The target is a surface antigen domain-containing protein from Ramlibacter, possibly a single domain of it: MQPLAWTLLAGLGVACPLAWSQGVRSAQDTPLAMFDDEDIRLMQGAIQQALDSGQRVEWRNDKTRSRGTATPSPAATENCRNLAVENRHKSKVGNMKYQFCKVDGTWKAVS

The starting binder is a 113-residue nanobody: DVQLQASGGGSVQAGGSLRLSCVASQNISSMWIIGWYRQVPGSQRERVALITRRGTIYAGSVEGRFTISRDNAKNSIYLQMNNLKPEDSAVYYCRAVNFSSYWGQGTQVTVSS

The predicted pose of the binder on its target:
Amino acid sequence: MQPLAWTLLAGLGVACPLAWSQGVRSAQDTPLAMFDDEDIRLMQGAIQQALDSGQRVEWRNDKTRSRGTATPSPAATENCRNLAVENRHKSKVGNMKYQFCKVDGTWKAVS
Amino acid sequence: DVQLQASGGGSVQAGGSLRLSCVASQNISSMWIIGWYRQVPGSQRERVALITRRGTIYAGSVEGRFTISRDNAKNSIYLQMNNLKPEDSAVYYCRAVNFSSYWGQGTQVTVSS
Repeated sequence: MQPLAWTLLAGLGVACPLAWSQGVRSAQDTPLAMFDDEDIRLMQGAIQQALDSGQRVEWRNDKTRSRGTATPSPAATENCRNLAVENRHKSKVGNMKYQFCKVDGTWKAVS
Repeated sequence: DVQLQASGGGSVQAGGSLRLSCVASQNISSMWIIGWYRQVPGSQRERVALITRRGTIYAGSVEGRFTISRDNAKNSIYLQMNNLKPEDSAVYYCRAVNFSSYWGQGTQVTVSS
């Protein structure tokens, strides 16, 4: 898909490298913010699988050079699990910690 | 399921300001990403401003002119757009992401010279 509007915007973007660099620079420290829709779906699926199985799950998207892991561990409350999520986008790495508890058969983030 | 309703779009002259609002039907304090995207016809949606757990992130083209904020008590996300330029004309969409991805309907912003 090559829209005429994008071609004109791409031309302006190329002619204004500072704006292009600022956009890329601002996103480099938070891989999650740089994930496309497929990356987010893969990450969400890995989180679900890790919570369900209690086992570490990895995912990868070579198209965007994105990847991550979801590593569950026991929580103090029996129906909950802690989850360490590592995300990678190109050379940038981000780590997040969540706690999920199972409510009516469904995992819900509580922290 | 989370419903998002975006509003606040309109027409304005270059240099003007608009404030977009997005109201969520449920608590947004636990969302991993919340924020605004925009789309010009024939192009892919582009990131404009996001709030993540590590802070806020802006597209380079809007940095210094746009400010994203949220009010968790009102389940709302805002985008204050100052010093608007014709190239800011687009349909603006709010988004929230956790286990699932949620999109609001668009609100049109038109900036004339």

Numbering runs sequentially along each chain, without an antibody scheme. The target site combines helical residues from L32 to L51, strand residues from N95 to S111, and a loop around T30. It offers hydrophobic side chains, including I47, Y98 and F100, alongside polar D37 and Q44. All structures and binding effects described here are computed predictions, not measurements. Each mutant is made from and compared with the reference, the best design so far.

## Mutant 1: I33L

Binder I33, in CDR1, rests against target L32. The binder carrying I33L is predicted to outperform the starting design by a wide margin and becomes the reference. Leucine keeps that contact, while the pose shifts and binder W32 reaches target F100. Moving the side-chain branch away from the backbone may let the loop settle more closely.

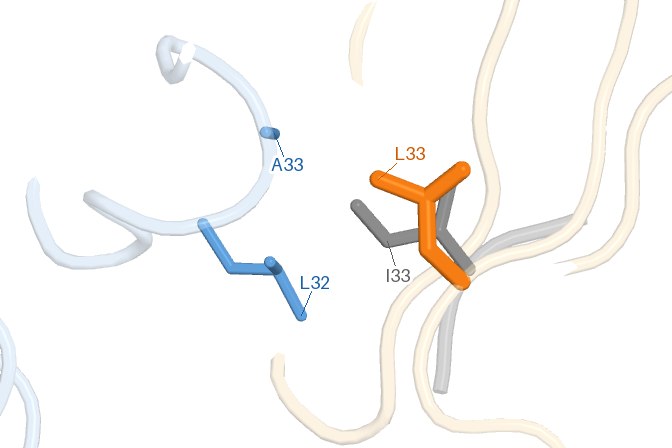
I33L beside target L32 and A33, with the old side chain gray, the new one orange and target residues blue. Dashes in these pictures mark polar contacts in a single prediction; the text follows the consensus of the predictions, so the two can differ.

## Mutant 2: V97P

Binder V97, in CDR3, only grazes target I40 and Q44. With V97P, the binder is expected to bind less tightly than the reference, so valine stays. The pose shifts, and binder S100 loses its backbone hydrogen bond to target Q44. Proline probably constrains the loop in a less suitable shape.

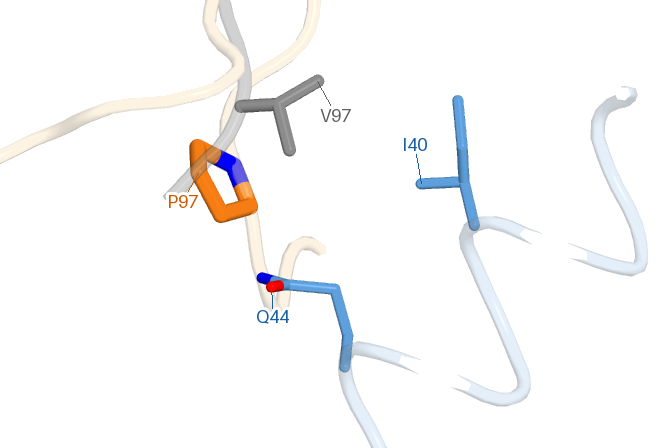
V97P with target I40 and Q44.

## Mutant 3: R95K

Binder R95, in CDR3, forms a salt bridge with target D37. The predicted effect of R95K on affinity is beneficial, and it joins the reference. Lysine preserves the charge pair, and binder T52 gains contact with target T30. The shorter side chain may fit this pose better, although the contacts do not establish why.

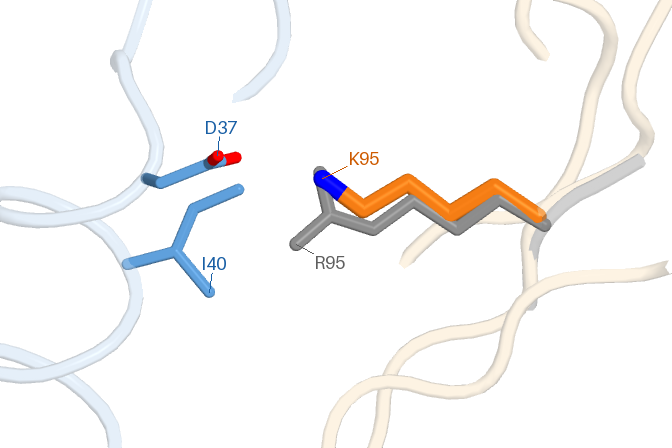
R95K with target D37 and I40.

## Mutant 4: F99N

Binder F99, in CDR3, lies against target I47, Q48, L51, F100 and W107. The F99N mutant roughly matches the reference in predicted binding and is not kept. Asparagine retains target F100 and hydrogen-bonds to the W107 backbone, while binder D1 gains a salt bridge with target K108. New polar interactions may offset the lost hydrophobic contact.

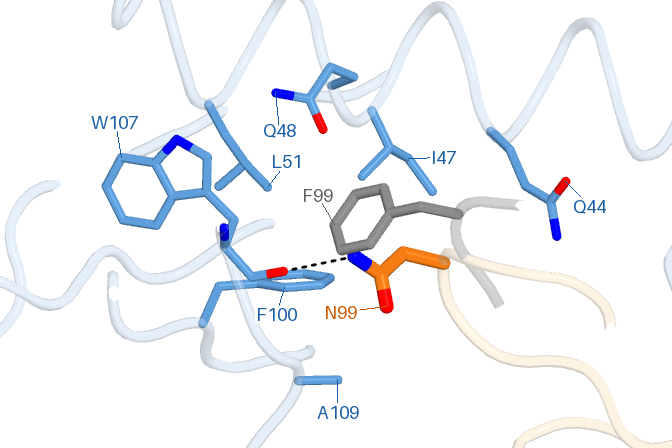
F99N with target I47, Q48, L51, F100 and W107.

## Mutant 5: S101V

Binder S101, in CDR3, hydrogen-bonds to target Q44. With S101V, the binder is expected to bind far less tightly than the reference, and serine is retained. Valine only brushes target I40 and Q44, and binder K95 loses its salt bridge with target D37. Removing the hydroxyl appears to cost both its own bond and a nearby charge pair.

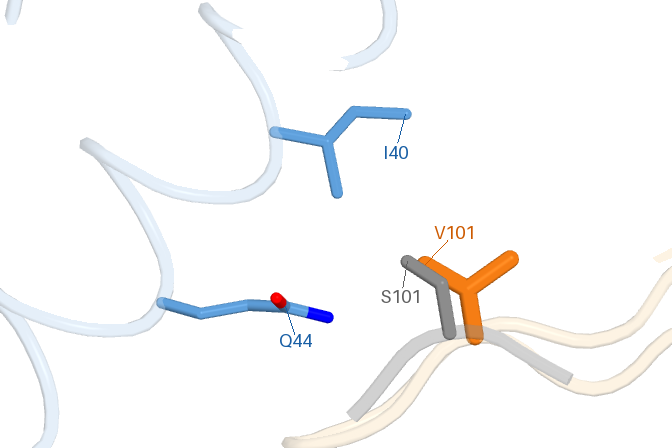
S101V with target I40 and Q44.

## Mutant 6: S101R

S101R replaces the same partner of target Q44 with a long, charged residue. The predicted effect on affinity is strongly detrimental, and the reference stands. The binder cannot be placed reliably, so no contacts explain the result. Together with valine, it suggests that this position needs a small polar side chain.

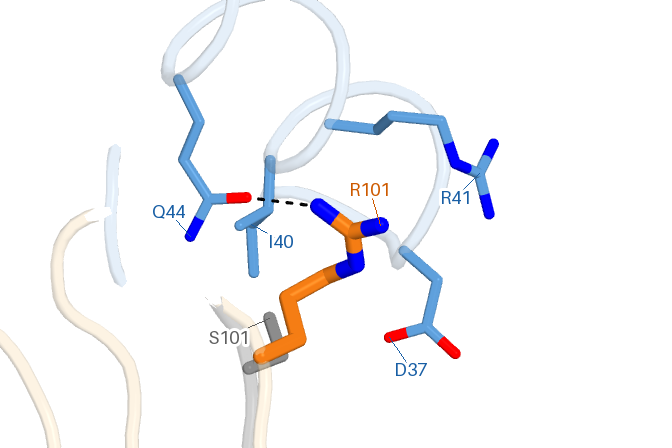
S101R with target D37, I40, R41 and Q44.

## Mutant 7: F99W

F99W enlarges the binder ring that contacts target I47, Q48, L51, F100 and W107. This mutant underperforms the reference in predicted binding and is set aside. In a shifted pose, tryptophan keeps target I47 and F100 but trades the others for Y98 and A109. It may be too bulky to sit where phenylalanine does.

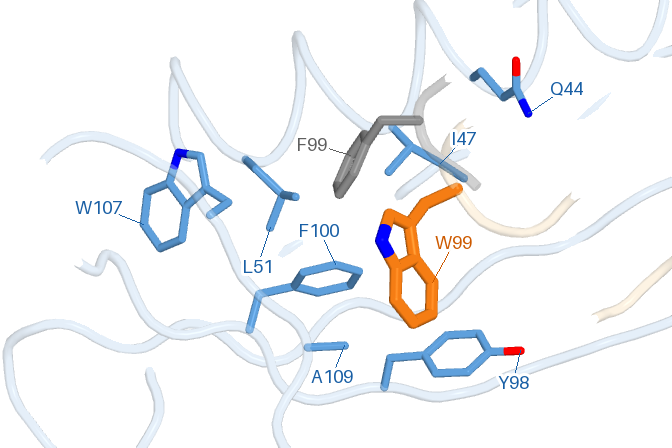
F99W with target I47, L51, Y98, F100, W107 and A109.

## Mutant 8: L33Y

Binder L33 touches target L32. With L33Y, predicted binding is much weaker than that of the reference, so leucine stays. Tyrosine meets target I40 instead, the pose shifts, and binder W32 loses target Y98 and F100. The larger side chain probably pushes CDR1 out of position.

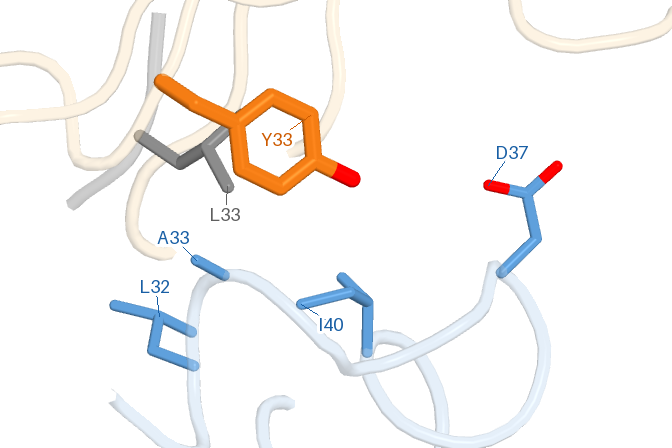
L33Y with target L32, A33, D37 and I40.

## Mutant 9: W32Y

Binder W32, in CDR1, spans target M43, Q44, I47, Y98 and F100. The computed effect of W32Y on affinity is strongly detrimental, and it is dropped. Tyrosine keeps target M43, I47 and Y98 but misses Q44 and F100. It seems to fill the same space less completely, and its hydroxyl may suit these nonpolar surroundings poorly.

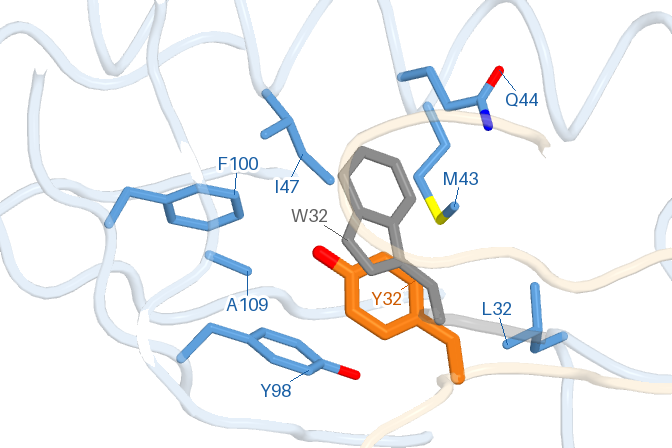
W32Y with target M43, Q44, I47, Y98 and F100.

## Mutant 10: R53L

Binder R53, in CDR2, leans on target Y98 and hydrogen-bonds to the S111 backbone. The binder carrying R53L is predicted to fall far short of the reference, which keeps arginine. Leucine makes only glancing contact with target M96 and Y98, and the pose shifts. It likely lacks the reach and hydrogen-bond donors needed to hold the target strands.

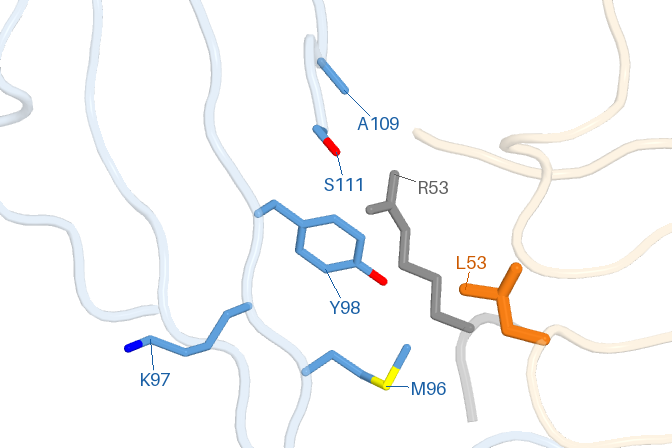
R53L with target M96, Y98 and S111.

## Mutant 11: W32D

W32D puts a short, acidic side chain where binder tryptophan meets target M43, Q44, I47, Y98 and F100. The mutant is expected to bind far less tightly than the reference and is discarded. Aspartate touches target M96 and hydrogen-bonds to Y98, but the pose shifts and binder R53 loses target Y98 and S111. A charge is probably ill suited to this hydrophobic patch.

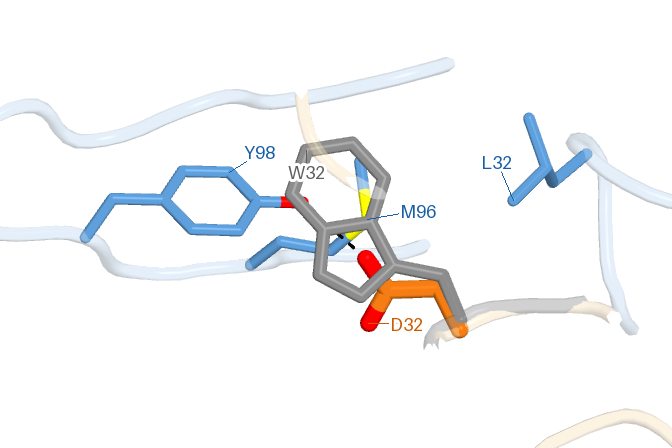
W32D with target L32, M96 and Y98, the old binder overlaid on the new pose.

## Mutant 12: I57S

Binder I57, in CDR2, contacts target A27, T30 and A33. The predicted effect of I57S on affinity is beneficial, and the mutant becomes the reference. Serine only skims target A27, Q28 and A33, and framework residue R47 of the binder loses its hydrogen bond to the target A33 backbone. These losses do not explain the gain, though a small polar residue may be easier to accommodate beside the target loop.

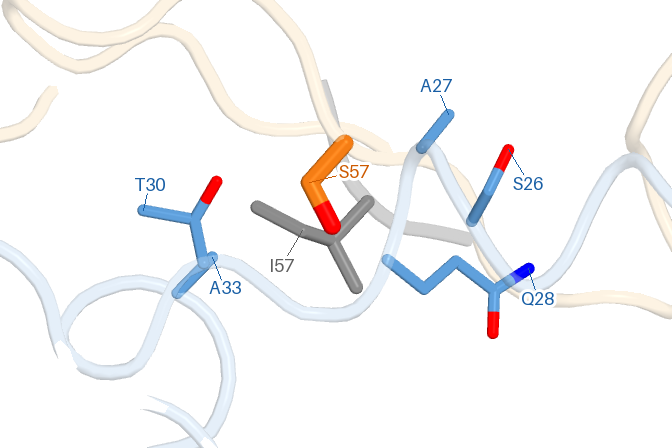
I57S with target A27, Q28, T30 and A33.

## Mutant 13: S30Y, L33R and F99W

Binder S30, in CDR1, grazes target A109, binder L33 touches target L32, and binder F99 occupies the patch around target I47 and W107. Carrying S30Y, L33R and F99W, the binder is predicted to underperform the reference greatly and is not kept. It adopts a different pose, in which its Y30 has no stable partner. Binder R33 contacts target I40 and hydrogen-bonds to the L32 and F35 backbones, while binder W99 again leaves target W107. Added bulk at positions 33 and 99 is a plausible cause, but the effects cannot be separated.

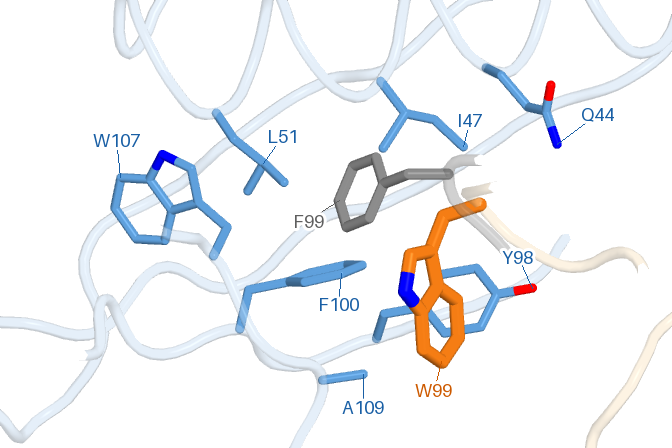
F99W with target I47, Y98, F100, W107 and A109.

## Mutant 14: W32I, K95R and F99L

Binder W32 and F99 both contact the hydrophobic surface around target I47 and F100, and binder K95 pairs with target D37. With W32I, K95R and F99L, the binder is expected to bind more tightly than the reference, and all three are carried forward. Binder I32 contacts target L32 and Y98, binder R95 keeps the salt bridge, and binder L99 meets target I47, Q48, F100 and W107.

Elsewhere, binder S30 reaches target V110, and binder N98 touches target K108 and hydrogen-bonds to the A109 backbone. Smaller aliphatic side chains may let the loops approach the strand, but this mutant alone credits no single mutation.

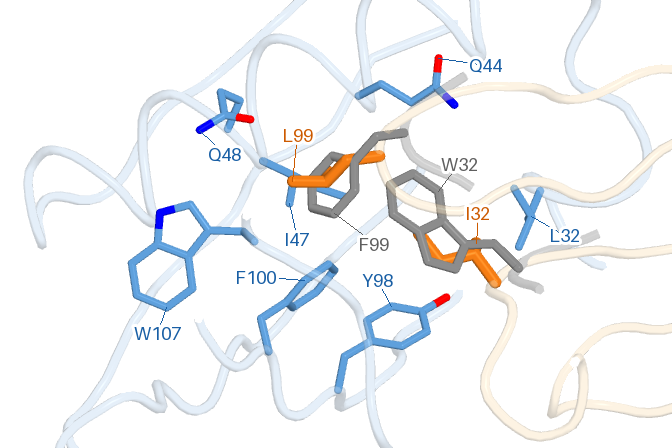
F99L and W32I with target L32, I47, Q48, Y98, F100 and W107.

## Mutant 15: I32W

I32W restores tryptophan where binder isoleucine touches target L32 and Y98. The predicted effect on affinity is detrimental, so isoleucine stays. Tryptophan contacts target M43, I47, Y98 and F100, but binder S30, T52 and S57 lose target V110, L32 and A27, respectively. This isolates a benefit of isoleucine in a binder with R95 and L99, perhaps because it lets the rest of the interface close.

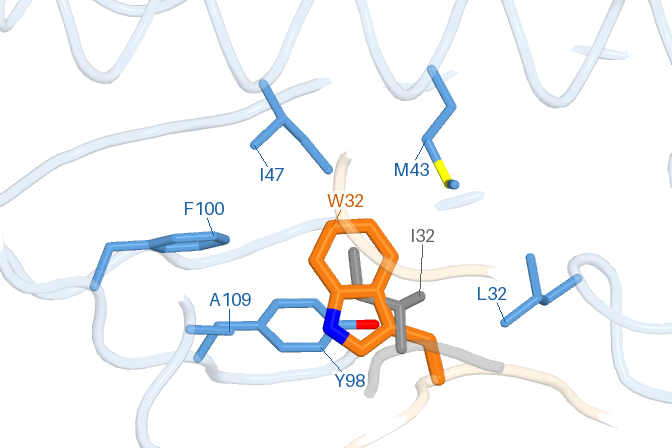
I32W with target L32, M43, I47, Y98 and F100.

## Mutant 16: I32F, N98I and S101G

Binder I32 touches target L32 and Y98. In CDR3, N98 engages target Q44, K108 and A109, and S101 hydrogen-bonds to target Q44. The binder carrying I32F, N98I and S101G falls far below the reference in predicted binding and is set aside. Phenylalanine contacts the same residues as tryptophan, isoleucine keeps only its backbone bond to target Q44, and glycine scarcely reaches that residue. Lost side-chain hydrogen bonds may contribute, although no mutation is isolated.

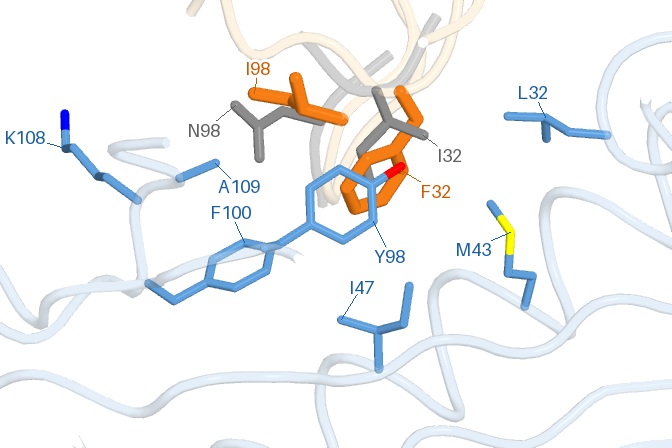
I32F and N98I with target L32, M43, I47, Y98, F100, K108 and A109.

## Mutant 17: N98K, L99F and S100G

Binder N98 and S100 bond to target Q44 through their backbones, and N98 also engages target K108 and A109. Between them, L99 contacts target I47, Q48, F100 and W107. With N98K, L99F and S100G, the binder is expected to bind far less tightly, and the reference is unchanged. No reliable pose emerges, so the cause is uncertain. Losing the asparagine amide and adding a flexible glycine could both unsettle CDR3.

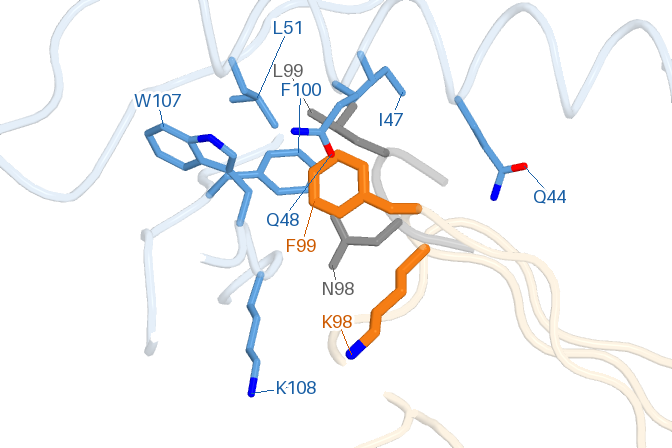
L99F and N98K with target Q44, I47, Q48, F100, W107 and K108.

## Overall design and target preferences

The best design is mutant 14: DVQLQASGGGSVQAGGSLRLSCVASQNISSMILIGWYRQVPGSQRERVALITRRGTSYAGSVEGRFTISRDNAKNSIYLQMNNLKPEDSAVYYCRAVNLSSYWGQGTQVTVSS

It differs from the start by W32I, I33L, I57S and F99L. Its predicted binding is far better, and its interface is modelled with confidence.

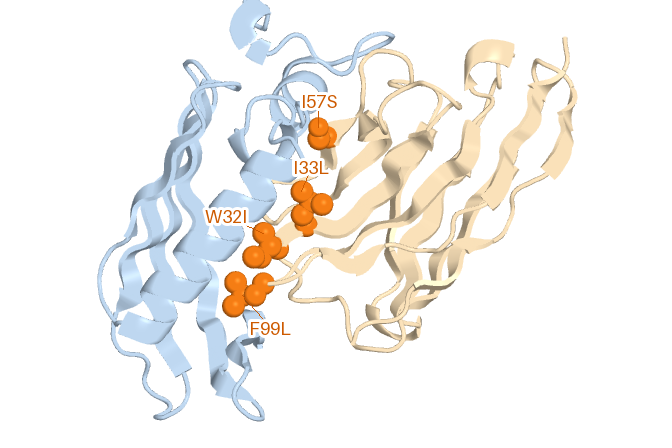
The final complex, with the target pale blue, the binder pale orange and side chains that differ from the start as orange spheres.

The predictions favor medium-sized aliphatic residues against this target's hydrophobic surface: binder I32 and L33 on target L32, and binder L99 between target I47 and W107. Leucine at 99 is supported only in combination, and asparagine is tolerated there.

Around this core, they favor a positive charge at binder position 95 for target D37, arginine at 53 for target Y98 and S111, and a small serine at 57 beside the target loop. Target Q44 is best served by binder S101 and the backbones of N98 and S100, with N98 also reaching target A109.

They disfavor tyrosine or aspartate at binder position 32, bulky residues at 33, leucine at 53, proline at 97, tryptophan at 99, and larger replacements for serine at 101. A side chain's fit with the whole interface appears to matter more than how much of the target it touches.